# Redesigning a minibinder against a Staphylococcus DUF309 domain-containing protein

Target sequence: MHQQLIEFYVQFHQKQHYFLCHDILEDAWKAQASFTKEDPVVALILIATGCYHHRRGNFAGAHRSYKKALNTIRQHDEATYKDLGVKYHQFEVLLIQLIASTERKQCFTPIVIPLTHKMLENILTHYPNYHILTTVTASPYILHHHKLRNRDEVIEARMQALQNKKR

Starting binder: MDISKLSPEKRAVVIRGAKELREMGATEGDLKIWYDFFEDPGETVEDLERVFESFAFQLYLLSN

Predicted complex (target, then binder):
């Protein structure tokens, strides 16, 4: 799961490709010999799902995902989340803030999962150009796709359809 | 949305998907996003089925 966590954080922070983030960790989670909905990694899947819905204006769906994520981390200890590369207490504060934001129907702004220093070092080893995107992505591909795939024909067809729409 | 303009194959997936997601606990907000996918001219039936599976999994994670 270590390599999937690195890819998850890069896609989450640098690309904001939340649907892909969900798929990366779902696949890693299902590949385990034993897995449950209460597993600690499920909280990471849920915050990505929450961000996807939040950005699309589904505040109720985002709220449910963020709240389930908070309940999940509270069933596990700090050492467990350190092993996932997460600073537990800062992550808890973030989820509480996201729950409140969705209750107030506040527009999505990019969020940063609080990473351990060791996880950040691992990310930079594999992705030397890693950086955090601080504004909502403008990429139509990332906003409207659920997987990391090159779909140039799909993107071009969509852009042509938008250009051909009249008044 | 006017689903009558979709191919019969896409229309069947959209209608079935909405029914099944609702049975799994999808809200109106969730279903609005599901319907948004069929507006994209490049979406295939396979693409829509993959999106359905992802939403079904999300609802599974949220269930008790």

All structures and changes in binding described here are predictions, not measurements.

## Y60V

Q: How does the binder fare with Y60V in its third helix?

A: The mutant is far less likely to bind, by the model. The binder's Y60 rests against K37 in a target loop, and with valine no reliable pose emerges. Valine is short and a poorer helix former, so lost reach or a less stable helix could be responsible.

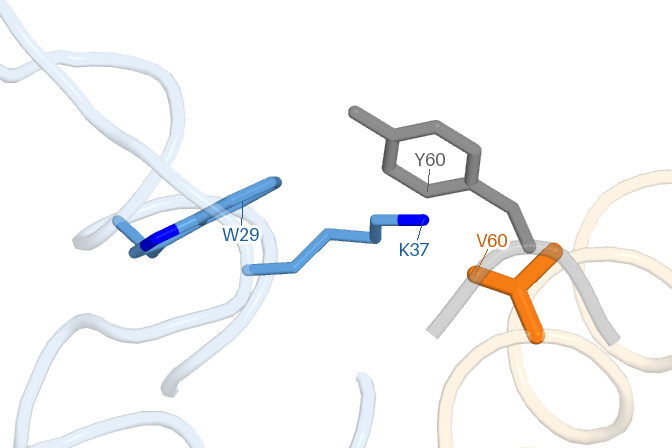
Y60V overlaid on the earlier design's pose, with the old side chain gray, the new one orange and target W29 and K37 blue. In every panel, a dashed line is a polar contact in that particular model; the discussion ignores those that don't recur across predictions.

## F37Y/F55S

Q: What follows from F37Y in helix 2 together with F55S in helix 3?

A: The modelled interface deteriorates, and the binder's placement becomes uncertain. Binder F37 only grazes target Y52, H144 and H146, whereas F55 lies against the aromatic target residues F19 and Y52. Removing that ring seems costlier than adding a hydroxyl at 37, though the replacements are not tested separately.

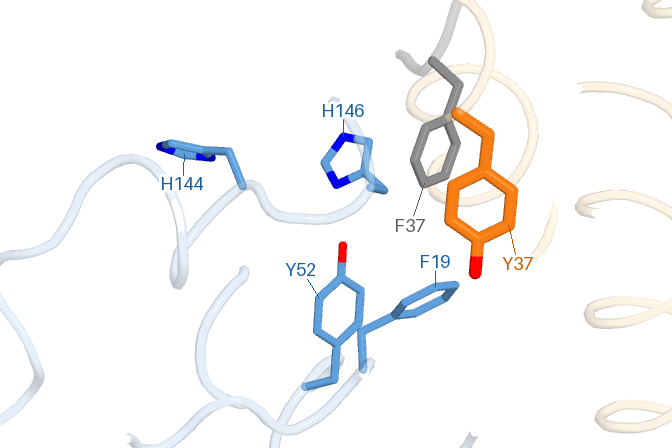
F37Y with target F19, Y52, H144 and H146.

## D30T/Q58F

Q: What does D30T/Q58F do, in helices 2 and 3?

A: This mutant is far inferior by the score and has no dependable pose. Binder D30 forms a hydrogen bond with target N58 and a salt bridge with R64. Binder Q58 fits against target H22 and T49 and hydrogen-bonds to H53. Threonine lacks the charge and phenylalanine the polar tip, so either may be at fault.

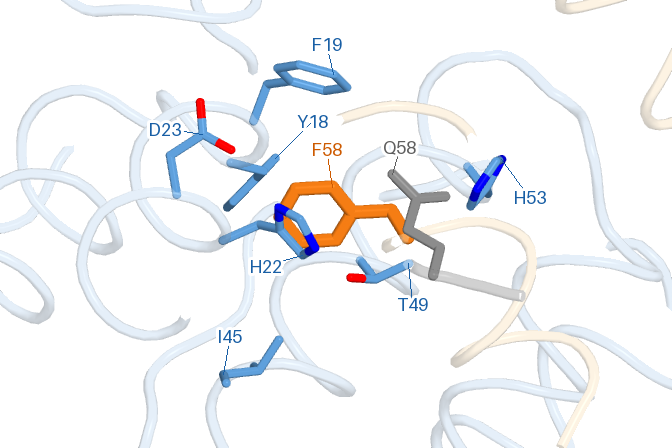
Q58F overlaid on the earlier pose, among target Y18, F19, H22, D23, I45, T49 and H53.

## D30A/D36S

Q: And if helix 2 receives D30A/D36S?

A: The modelled interaction gets much weaker, with no convincing placement. Binder D30 and D36 pair with target R64 and R56, respectively. Neutral side chains cannot form these salt bridges, which suggests that this basic patch needs acidic partners.

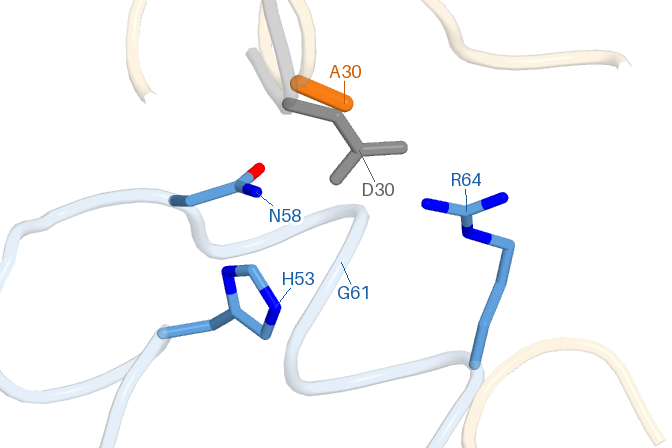
D30A overlaid on the earlier pose, near target H53, N58, G61 and R64.

## T27D/Q58N

Q: How does T27D, in a loop, combine with Q58N in helix 3?

A: By the model, the mutant is less likely to bind, and its pose is unresolved. Binder T27 only brushes target R64, and offering an acid there does not rescue the pair. Asparagine keeps the amide of binder Q58 but is a carbon shorter, perhaps too short to reach target H53.

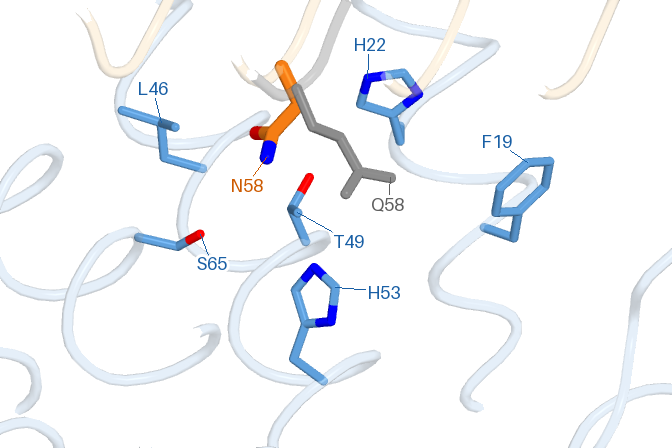
Q58N with target F19, H22, L46, T49, H53 and S65.

## Y60Q/L62K

Q: What happens with Y60Q/L62K near the end of helix 3?

A: The modelled interface deteriorates sharply, leaving no trustworthy pose. Binder Y60 lies against target K37, and L62 against target R64 and K68. Such basic side chains have hydrocarbon stems that suit nonpolar neighbours. Glutamine gives up the ring, and lysine would bring positive charge to an already positive site; both plausibly hurt.

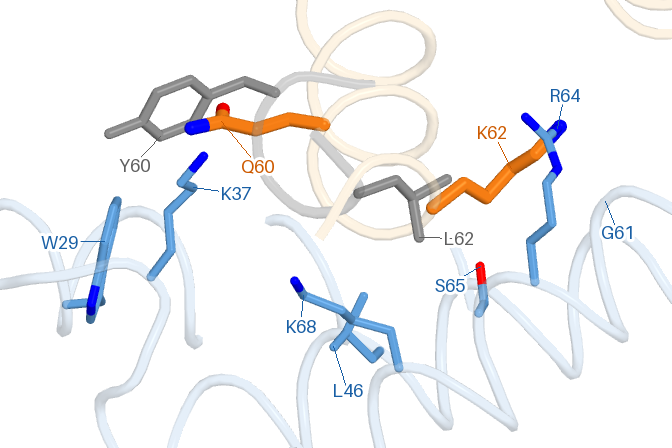
L62K and Y60Q overlaid on the earlier pose, with target W29, K37, L46, G61, R64, S65 and K68.

## I33A/F57M

Q: How does I33A/F57M, in helices 2 and 3, compare?

A: It is superior by the score and becomes the best design so far. Binder A33 keeps contact with target Y52 and R56 but gives up H53 and N58. Binder M57 keeps target E26 and W29 but leaves H22 and K30. Elsewhere, binder F37 gains target H145, and binder L61 trades target L46 for W29. A smaller residue and a more flexible one may let the helices settle better, but neither can be credited alone.

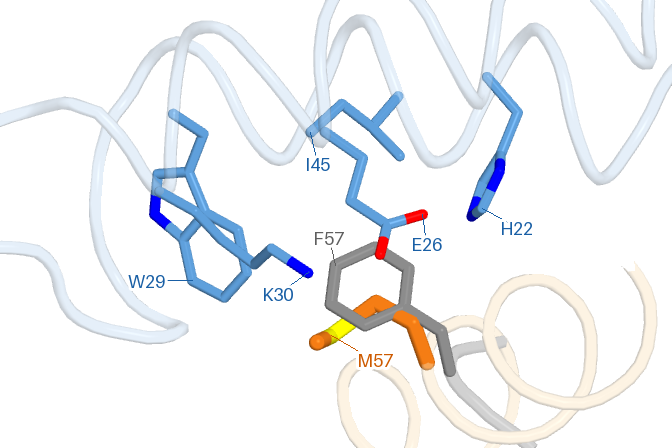
F57M with target H22, E26, W29, K30 and I45.

## M57P/L62S

Q: With I33A/F57M carried forward, what does M57P/L62S do to helix 3?

A: The modelled interaction gets far weaker, and no pose is credible. Binder M57 sits against target E26 and W29, and L62 against target R64, S65 and K68. Proline probably distorts the helix because it cannot donate a backbone hydrogen bond, while serine offers little of leucine's packing surface.

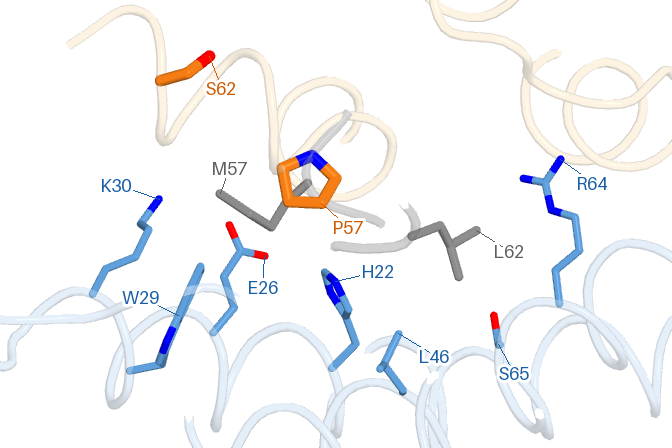
M57P and L62S overlaid on the earlier pose, with target H22, E26, W29, K30, L46, R64 and S65.

## M57F/Q58N

Q: What comes of the neighbouring replacements M57F/Q58N?

A: The mutant is far inferior by the score. Binder F57 regains target H22 and K30. Binder N58 loses target H22 and hydrogen-bonds to T49 instead of H53. Binder L61 shifts from target W29 back to L46, and binder F37 leaves target F19. Both undoing an accepted replacement and shortening the amide's reach may contribute.

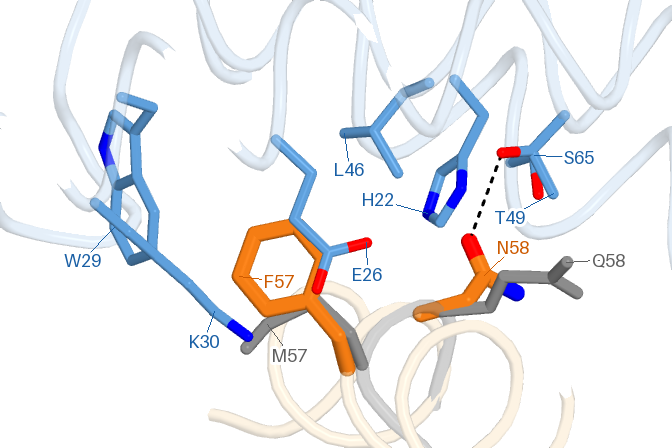
M57F and Q58N with target H22, E26, W29, K30, L46, T49 and S65.

## E39K/F55I

Q: How does the binder respond to E39K in helix 2 with F55I in helix 3?

A: The modelled interface deteriorates greatly. Binder E39 forms a salt bridge with target K147, whereas K39, now of like charge, merely skims H146. Binder I55 has no lasting contact where phenylalanine meets target F19 and Y52, and binder A33 loses target R56. Isoleucine seems a poor substitute for the flat ring, and the charge reversal may add to the cost.

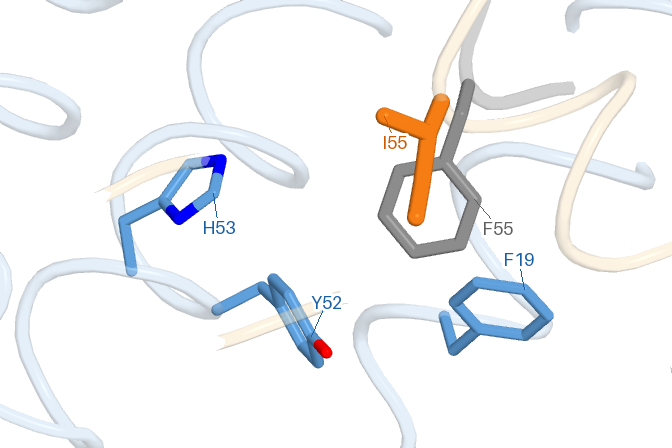
F55I with target F19, Y52 and H53.

## F37L/D40L

Q: What about F37L/D40L, in helix 2 and the following loop?

A: Binding becomes less likely, by the model. Binder F37 touches target F19, H145 and H146, but leucine retains only H146. Binder L40 settles against target H144, whereas aspartate hovers near H146, K147 and R149. That new packing apparently fails to offset losing the ring, the negative charge, or both.

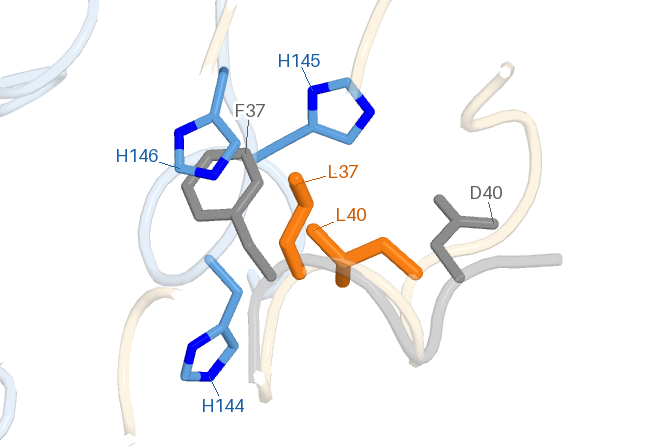
D40L and F37L, with the old binder overlaid on the new pose, near target H144, H145 and H146.

## E39D/L61F

Q: What is the effect of E39D in helix 2 with L61F in helix 3?

A: The modelled interaction gets stronger, making this the best design so far. Binder F61 keeps leucine's contacts with target W29, K37, V42 and I45 and adds E26. Binder D39 loses the salt bridge to target K147, and binder F37 loses target H145, so neither contact appears essential. Fuller filling of a largely hydrophobic pocket by F61 is a plausible explanation, although no mutant isolates it.

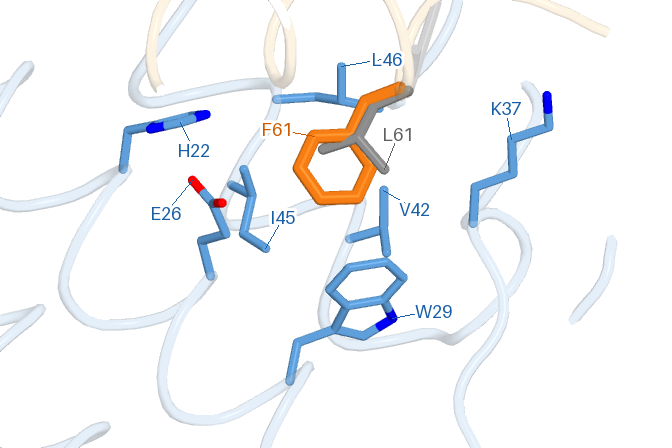
L61F among target H22, E26, W29, K37, V42, I45 and L46.

## L59V/L62I

Q: Building on E39D/L61F, how does L59V/L62I in helix 3 perform?

A: This mutant is much less likely to bind, by the model, and cannot be placed reliably. Binder L59 has only glancing contact with target R64, while L62 lies along R64, S65 and K68. Both replacements are hydrophobic but branch next to the backbone, which may strain the helix or spoil the fit.

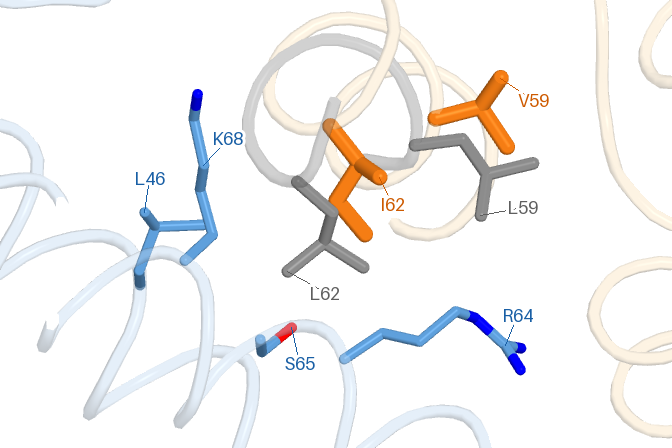
L62I and L59V with target L46, R64, S65 and K68.

## Y60E/F61L

Q: Where does Y60E/F61L, also in helix 3, leave the design?

A: It ends up far inferior by the score, with an uncertain pose. Binder Y60 covers target W29 and K37, and F61 occupies the adjoining pocket. Earlier designs dock with L61, so suspicion falls mainly on Y60E. A charge complementary to target K37 seems no substitute for the ring.

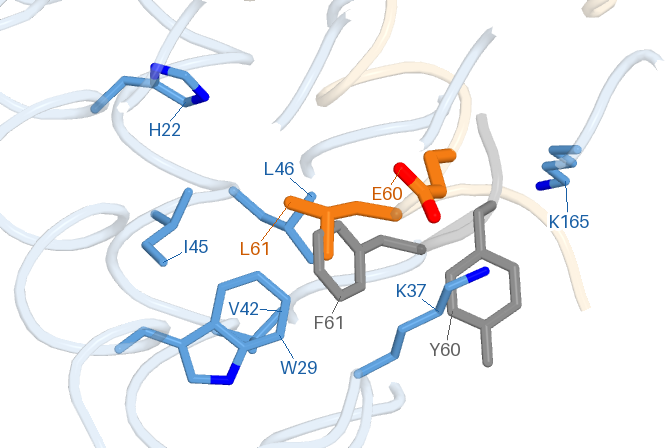
F61L and Y60E with target H22, W29, K37, V42, I45, L46 and K165.

## V13L

Q: What does V13L do in helix 1?

A: The modelled interface improves, and this mutant is now the best design so far. Neither side chain makes lasting contact with the target, although binder S63 gains a backbone hydrogen bond to target K68. Leucine might stabilise the binder's fold, but the contacts do not explain how the effect arises.

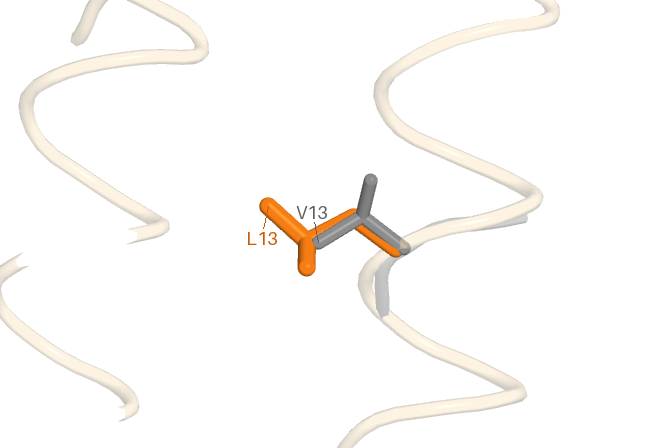
V13L, with no target residue close enough to be drawn.

## F37A/F55I

Q: With V13L in place, what does F37A/F55I do in helices 2 and 3?

A: The modelled interaction gets much weaker. Binder F37 and F55 both lean on target F19. A37 leaves it and scarcely reaches target H146, while I55 keeps F19 but loses Y52. Binder G25 also loses its backbone hydrogen bond to target R64, and binder A33 its contact with target R56. Removing both rings may loosen the seating of helix 2.

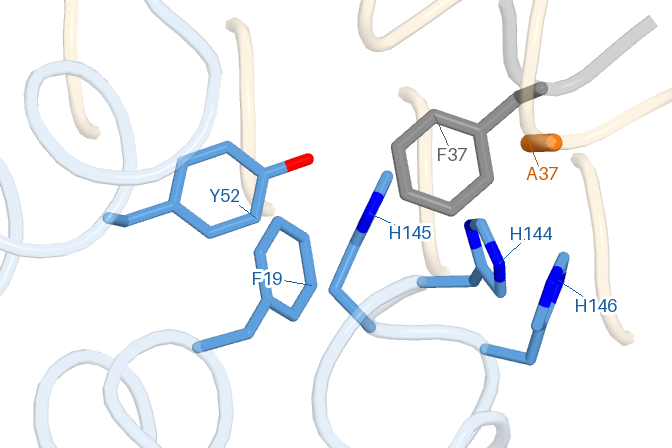
F37A with target F19, Y52, H144, H145 and H146.

## The resulting design

The overall best carries V13L/I33A/E39D/F57M/L61F. It is far superior to the start by the score, and its interface is predicted with confidence.

Final binder: MDISKLSPEKRALVIRGAKELREMGATEGDLKAWYDFFDDPGETVEDLERVFESFAMQLYFLSN

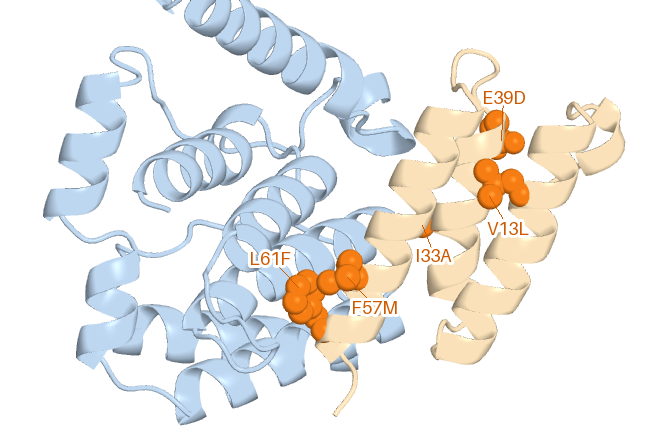
The final complex, with the target pale blue, the binder pale orange and side chains that differ from the start as orange spheres.

## What this target wants from a binder

Most replacements come in pairs, so preferences at single positions are largely inferences.

On binder helix 3, the predictions favor aromatic side chains at three places: F55 against target F19 and Y52, Y60 against target W29 and K37, and F61 in the pocket lined by target W29, V42 and I45. Between them, they favor flexible M57 beside target E26 and W29, and Q58, whose amide reaches target H53. Binder L62 suits the stretch around target R64 and S65.

On helix 2, they favor acidic D30 and D36 opposite target R64 and R56, small A33 against target Y52, and aromatic F37 against target F19. The salt bridge from binder position 39 to target K147 appears dispensable. Away from the interface, leucine is preferred to valine at binder position 13.

The predictions argue against removing the binder's interface rings at 37, 55 and 60, neutralising D30, resizing Q58, or placing lysine opposite the target's basic residues. Proline or new beta-branched residues in the contact region of helix 3 also look best avoided, since hydrophobicity alone does not appear to preserve the fit.